# A nanobody against acylpyruvase

The surface our nanobody covers on this Ignavibacteria acylpyruvase is a helix with acidic and greasy side chains, flanked by loops. Every structure and binding effect here is computed, not measured.

Target: MNAEVPGNTAVGKGEPIIFLKPPTAILREGKPIRYPSLTKSLHHELELVALLGGGPPGAPADVRVLGYGIGLDMTLRDVQERMKAKGLPWAVAKGFDGSAPVSDFVPAESIPDPVHLEMRLSVNGRLRQHGSTGDMIFTVDEIISYLSGIFTLRPGDLIFTGTPSGVGPVVPGDEIVGEISGIGRVSFRVE

Starting binder: QVQLQESGGGLVQAGGSLRLSCTASGRTSIINSMGWFRQAPGKDREFVAAINRFLGTTDNAGSVKGRFTISRDNAKNTVYLQMNSLKPEDTAVYYCAARMGPLTQDTMDKAYWGQGTQVTVSS

Here is the predicted structure of the unmutated complex.
Amino acid sequence: MNAEVPGNTAVGKGEPIIFLKPPTAILREGKPIRYPSLTKSLHHELELVALLGGGPPGAPADVRVLGYGIGLDMTLRDVQERMKAKGLPWAVAKGFDGSAPVSDFVPAESIPDPVHLEMRLSVNGRLRQHGSTGDMIFTVDEIISYLSGIFTLRPGDLIFTGTPSGVGPVVPGDEIVGEISGIGRVSFRVE
Amino acid sequence: QVQLQESGGGLVQAGGSLRLSCTASGRTSIINSMGWFRQAPGKDREFVAAINRFLGTTDNAGSVKGRFTISRDNAKNTVYLQMNSLKPEDTAVYYCAARMGPLTQDTMDKAYWGQGTQVTVSS
């Protein structure tokens, strides 16, 4: 189960908006993002990703963050906009094969403060997104606690935590580089 | 790493009312649900009421429906149990509980617990 939470302004009284990506959306570094023929507008969205593990022994928690990584919420923006206009689900726009490129993960212990990480995304060496995890409306803990009231979260689940401003298109031949402080760098080519 | 502090217990006559409070501290951001259990002398601890802190949805045990109301103040990390029309059989130690997921009779082993507050209902 791969959940994504775009930010929402309803602090303290609202709920995050949730999208699910199937396991077939996952793309590992070393493989290209294929440009789907059904779109004319493929967008990048840089995101901090939390990898869930089982809760600590003796603790009353079902899951914990095992590690953090860098992910891209690849989006068919034209499809998404059509679905929004009709009030329809966004599964095609968000859940296509390779729509969740993801880095290797660092241990959660190496990121003691996941709400103060700098995020940068470049396309062909040119900066497109720059922000901080501190700008997100919901923290990783809050996303997990919200989801835990709805879904059975399991070890191995990935939580995509939202993206900073500057999302935008890519085309075949582009190289996307994402960086998050304390985690590292990830690179994907679009083909 | 979550601490829970109850207050508001005491002695009350049958038919009376009490309001219990429970304030959470520590790593409260991981808590989805808070609620109340009670344990009468010689009996197992039983579920009373719970509230989902995000959605505000509530669940009450059948024995207290219509008499007890659970509510929340998320800004204070506090939940309240308004207990009306109290009966001598409501006499128990009332424990606040908090959990990452849903809070039910079946999830007691996966909850954080307060120390409890005594409620005594005299006839």

Numbering runs sequentially along each chain, without an antibody scheme. At the outset, the binder's CDR1 and CDR2 loops meet the target helix around Asp141 to Tyr146, while CDR3 reaches Pro60, Asp62 and Ile144. We compare each trial with the best design so far, the parent.

## Glycine in place of Asn32

With glycine at binder position 32, we likely have a better binder. Asparagine's hydrogen bond to the target's Ser145 backbone goes, but binder Arg53 gains a salt bridge to Glu142. Perhaps removing the side chain lets the loops settle. We keep it.

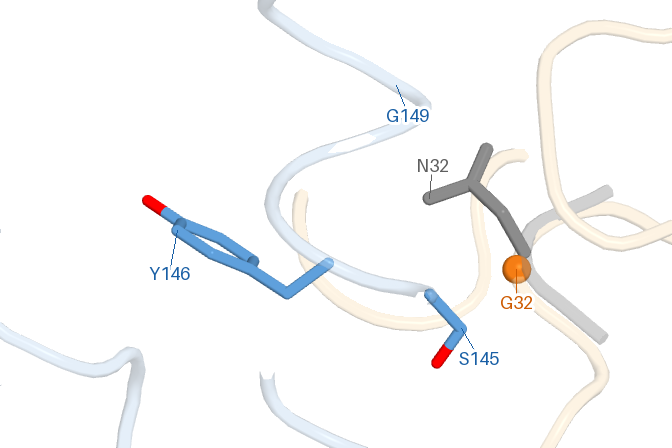
Glycine replacing Asn32 near Ser145, Tyr146 and Gly149, with old side chains gray, new ones orange and target residues blue. The close-ups each come from a single predicted structure, whose polar contacts are dashed; the discussion ignores those that don't recur across predictions.

## Aspartate in place of Gly101

If aspartate replaced Gly101, binding would probably be severely compromised. Glycine just brushes the target's Ser148, and the variant has no reliable pose. A side chain may not fit here.

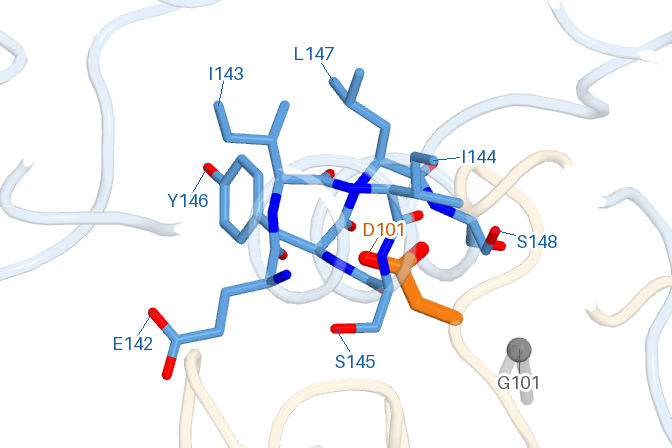
Aspartate replacing Gly101, overlaid on the parent's pose, by target residues Glu142 to Ser148.

## Phenylalanine in place of Leu55

When phenylalanine replaces Leu55, binding should strengthen. Leucine hardly reaches the target's Glu15 and Tyr146; the ring packs against both and Ile150, plausibly covering more greasy surface. This becomes the parent.

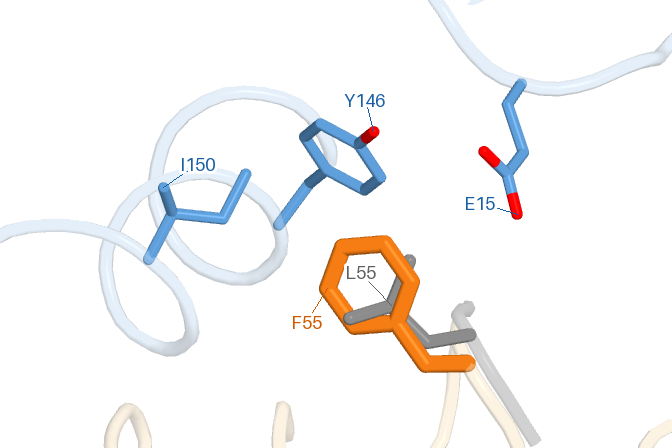
Phenylalanine replacing Leu55 beside Glu15, Tyr146 and Ile150.

## Leucine in place of Gly32

The predicted effect of leucine at position 32 is strongly detrimental. Where glycine grazes the target's Ser145, leucine packs on Ser145 and Gly149. New backbone hydrogen bonds form, though binder Ser29 loses its own to Ser145. The added contacts don't explain the loss; crowding might.

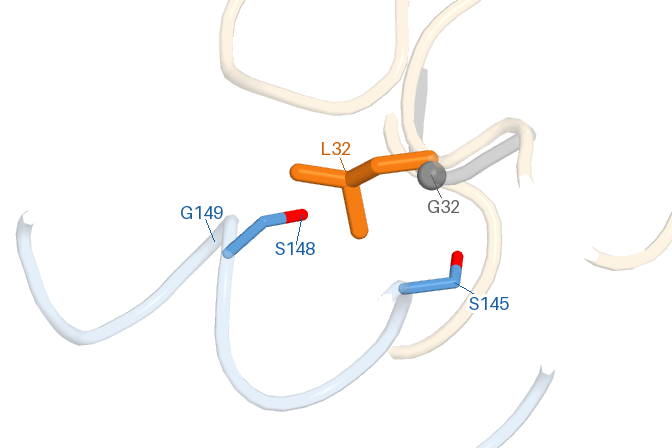
Leucine replacing Gly32 beside Ser145, Ser148 and Gly149.

## Tyrosine in place of Ile30

Given tyrosine for Ile30, the variant is expected to fall far short of the parent. Tyrosine retains isoleucine's packing on the target's Asp141 and adds hydrogen bonds to Asp141 and Ser145. These contacts leave the result unexplained.

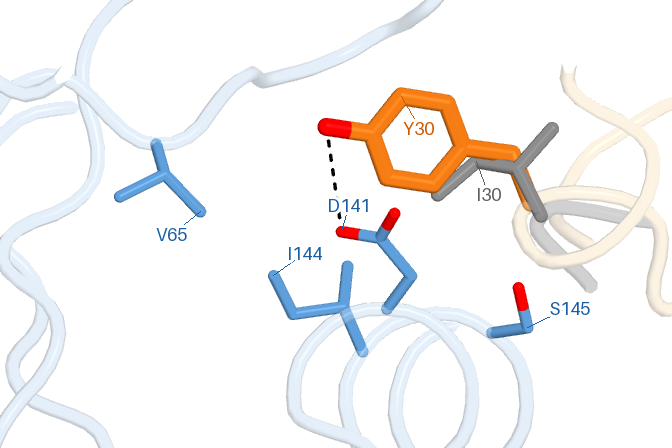
Tyrosine replacing Ile30 near Val65, Asp141, Ile144 and Ser145.

## Arginine in place of Ser29, tryptophan in place of Phe54

Arginine at 29 with tryptophan at 54 likely makes a better binder. Arginine trades serine's hold on the target's Asp141 for packing on Thr139 and a salt bridge to Glu142. Phenylalanine rests on Ser145 and Tyr146; tryptophan spreads across Glu15, Pro16, Phe138, Glu142 and Tyr146, and hydrogen-bonds to Ser145. Either replacement could be responsible, and both carry forward.

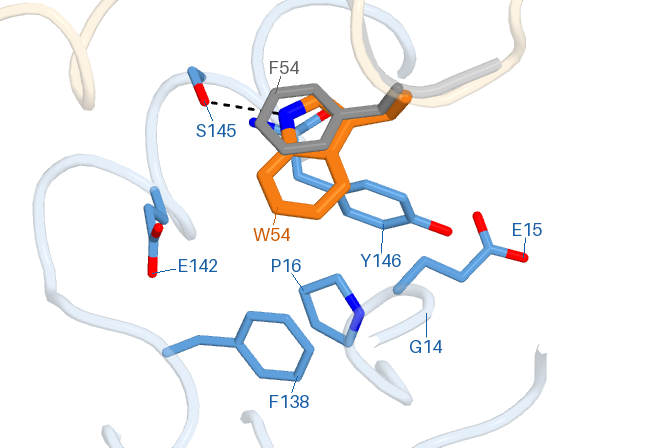
Tryptophan replacing Phe54 among Glu15, Pro16, Phe138, Glu142, Ser145 and Tyr146.

## Lysine in place of Trp54

With lysine for Trp54, binding would probably suffer badly. No dependable pose emerges. Despite the target's nearby glutamates, a charged chain seems a poor substitute for a broad ring against Pro16, Phe138 and Tyr146.

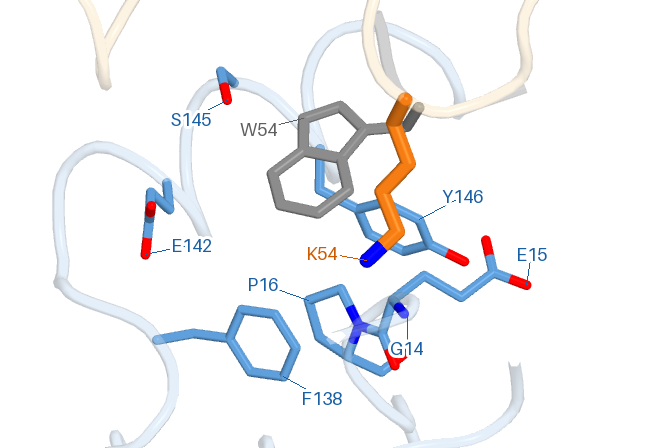
Lysine replacing Trp54, overlaid on the parent's pose, near Pro16, Phe138 and Tyr146.

## Leucine in place of Ile30, serine in place of Arg53

When leucine at 30 and serine at 53 go in together, binding should weaken. Leucine packs on the target's Asp141 and Ile144, as isoleucine does, while serine gives up arginine's salt bridge to Glu142. We cannot divide the cost between them.

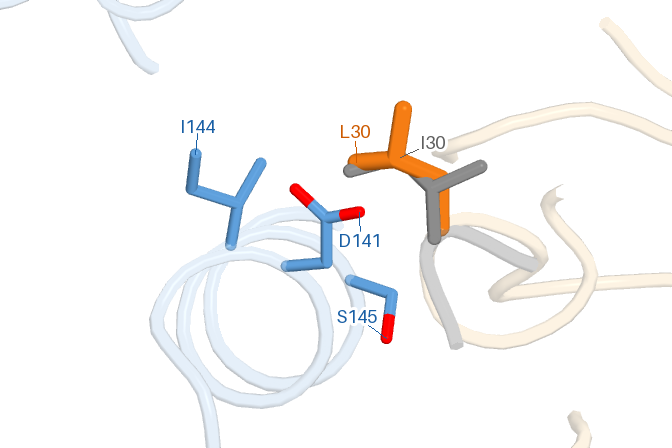
Leucine replacing Ile30 beside Asp141, Ile144 and Ser145.

## Lysine in place of Arg53

From lysine at 53 we expect essentially no effect on affinity. It stays positive but makes no lasting target contact, so the salt bridge to Glu142 appears dispensable. The parent keeps arginine.

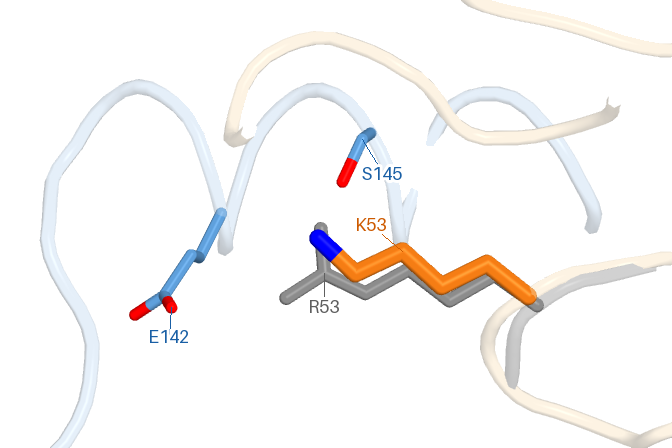
Lysine replacing Arg53 near Glu142 and Ser145.

## Methionine in place of Trp54

Given methionine for Trp54, the variant is expected to bind far less well. Its placement is uncertain. Methionine is greasy but lacks the flat ring and the hydrogen bond to the target's Ser145, suggesting that greasiness alone is insufficient.

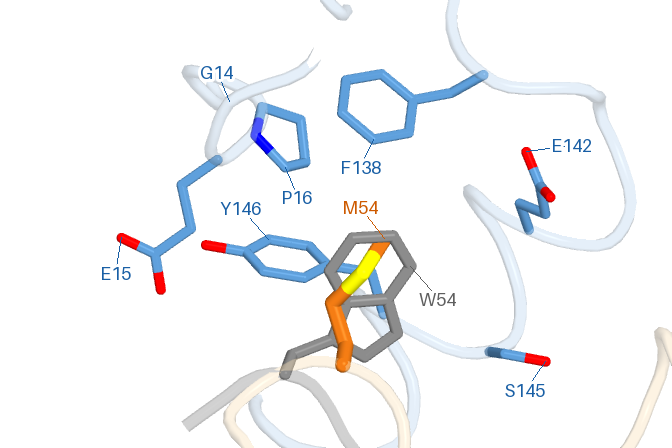
Methionine replacing Trp54 near Pro16, Phe138, Ser145 and Tyr146.

## Methionine in place of Lys110

Methionine for Lys110 likely gives a much poorer binder. Lysine only skims the target's Ala59 to Asp62 loop, yet the variant has no convincing pose. Positive charge near Asp62 may matter, though such light contacts cannot establish that.

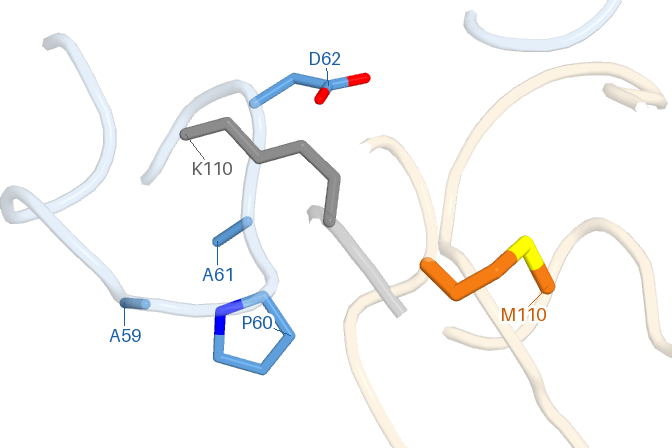
Methionine replacing Lys110, overlaid on the parent's pose, by Ala59 to Asp62.

## Alanine in place of Tyr112

If alanine replaced Tyr112, binding would probably be compromised. Both touch the target's Pro60, and binder Met100 even gains contacts with Pro60 and Val63. Presumably a methyl group covers proline less well than an aromatic ring.

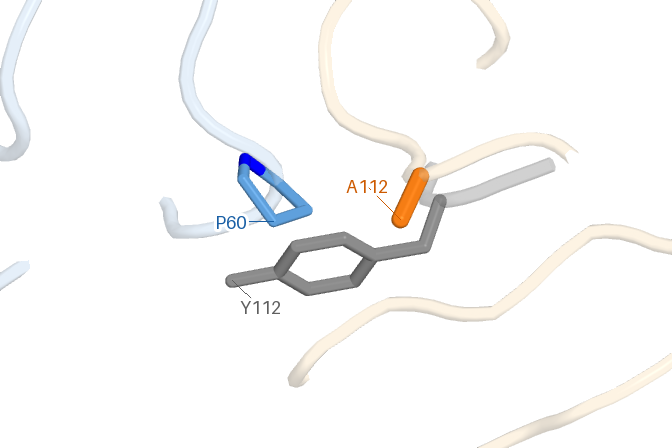
Alanine replacing Tyr112 beside Pro60.

## Arginine in place of Met100

When arginine replaces Met100, binding should weaken sharply. Methionine packs on the target's Ala61, Asp62 and Ile144; arginine packs on Ile144 and Ser145 and hydrogen-bonds to the Val63 backbone. Binder Lys110 gains a salt bridge to Asp62, but Ile30 loses Ile144. A bulky charge may disturb this shared packing.

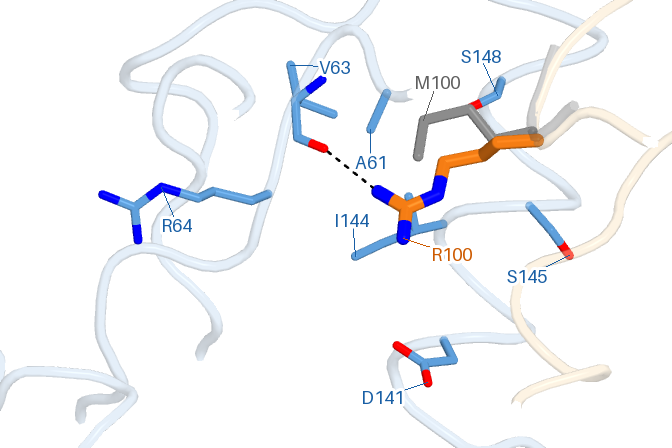
Arginine replacing Met100 near Ala61, Val63, Ile144 and Ser145.

## Tyrosine in place of Trp54, methionine in place of Lys110

The predicted effect of tyrosine at 54 with methionine at 110 is severely detrimental. Tryptophan's broad contacts and lysine's light ones give way to an unresolved pose. Methionine at 110 does this alone, so we learn little about tyrosine.

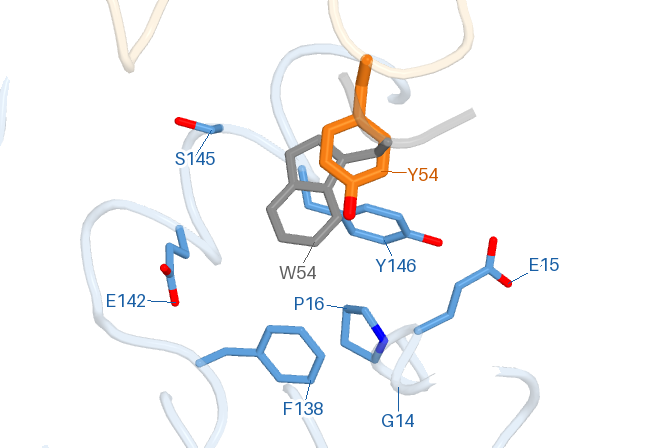
Tyrosine replacing Trp54 near Pro16, Phe138 and Tyr146.

## Aspartate in place of Gly32, leucine in place of Phe55

Given aspartate at 32 and leucine at 55, the variant is expected to trail the parent badly. It has no trustworthy pose. Leucine undoes the earlier gain against the target's Tyr146 and Ile150, and aspartate may crowd Ser145, but their shares are unknown.

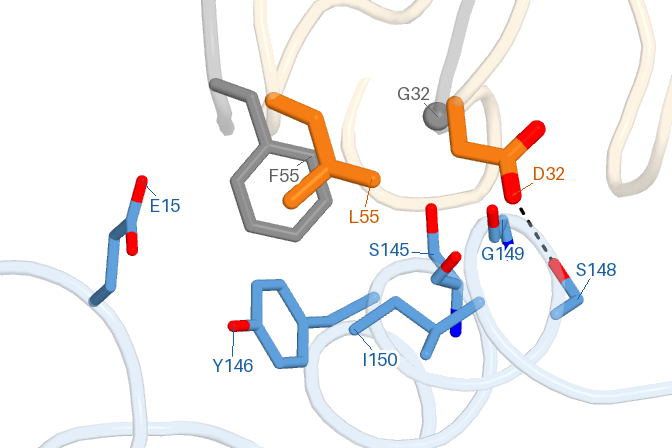
Aspartate replacing Gly32 and leucine replacing Phe55 near Glu15, Ser145, Tyr146 and Ile150.

## Phenylalanine in place of Met100

Phenylalanine for Met100 likely yields a far poorer binder. The ring keeps the target's Ala61 and Asp62 and adds Val63 and Ser148, but leaves Ile144, and binder Arg29 loses its salt bridge to Glu142. This site seems to favor a slender, neutral chain.

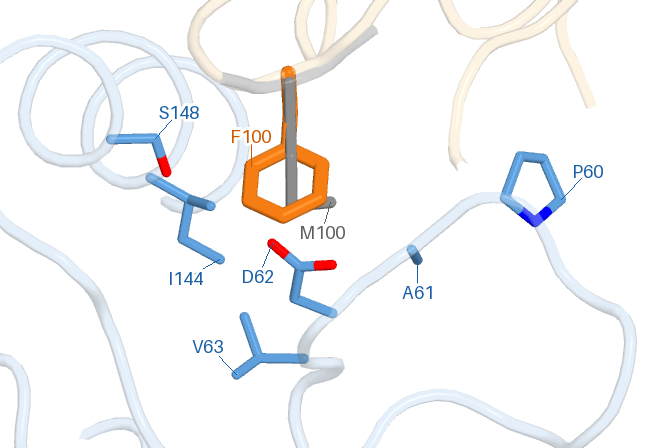
Phenylalanine replacing Met100 among Ala61, Asp62, Val63, Ile144 and Ser148.

## Leucine in place of Gly101

With leucine for Gly101, binding would probably be greatly impaired. As with aspartate, no credible pose remains. Charged and greasy replacements fare alike, suggesting tight space by the target's Ser148 or a loop shape that needs glycine.

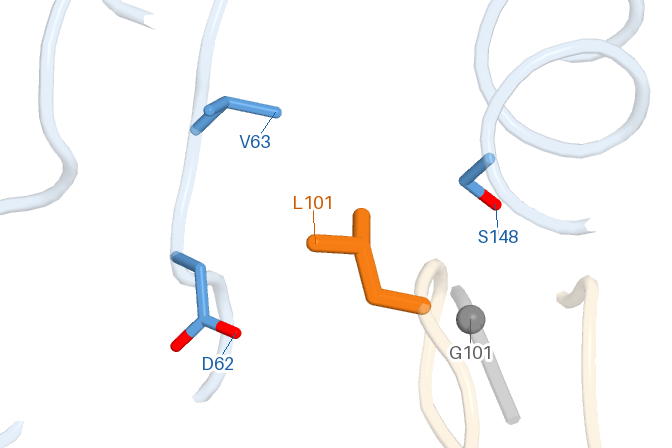
Leucine replacing Gly101 near Asp62, Val63 and Ser148.

## The resulting design

The best design carries Arg29, Gly32, Trp54 and Phe55. It has a confidently modelled interface and is predicted to bind far better than the start.

Its sequence: QVQLQESGGGLVQAGGSLRLSCTASGRTRIIGSMGWFRQAPGKDREFVAAINRWFGTTDNAGSVKGRFTISRDNAKNTVYLQMNSLKPEDTAVYYCAARMGPLTQDTMDKAYWGQGTQVTVSS

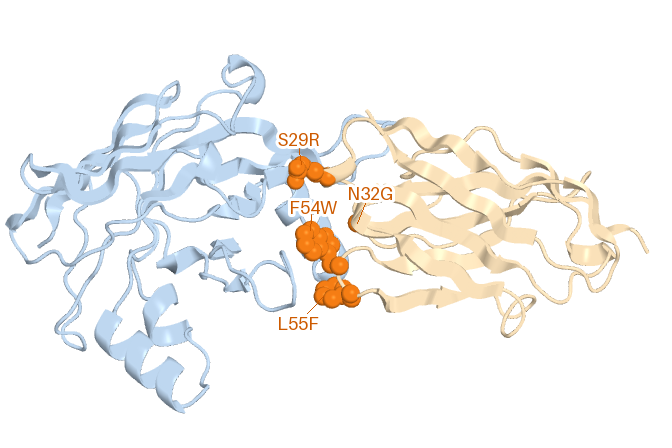
The whole complex, target pale blue and binder pale orange, with side chains changed from the start as orange spheres.

## What this target wants

The predictions favor large aromatics in CDR2: Trp54 over the target's Pro16, Phe138 and Tyr146, and Phe55 against Tyr146 and Ile150. They favor positive partners for its acids, with binder Arg27 at Asp141, Arg29 at Glu142 and Arg99 at Asp62, although none is tested alone. Binder position 53 accepts lysine or arginine.

Around the target's Ile144, the models prefer the moderate, greasy Ile30 and Met100. Along the Pro60 loop, they prefer the binder's aromatic Tyr112 and positive Lys110.

They argue against side chains at binder positions 32 and 101, extra bulk at 30 or 100, and flexible chains at 54. And they caution against choosing by contacts alone, since several variants gain contacts yet are predicted to bind less well.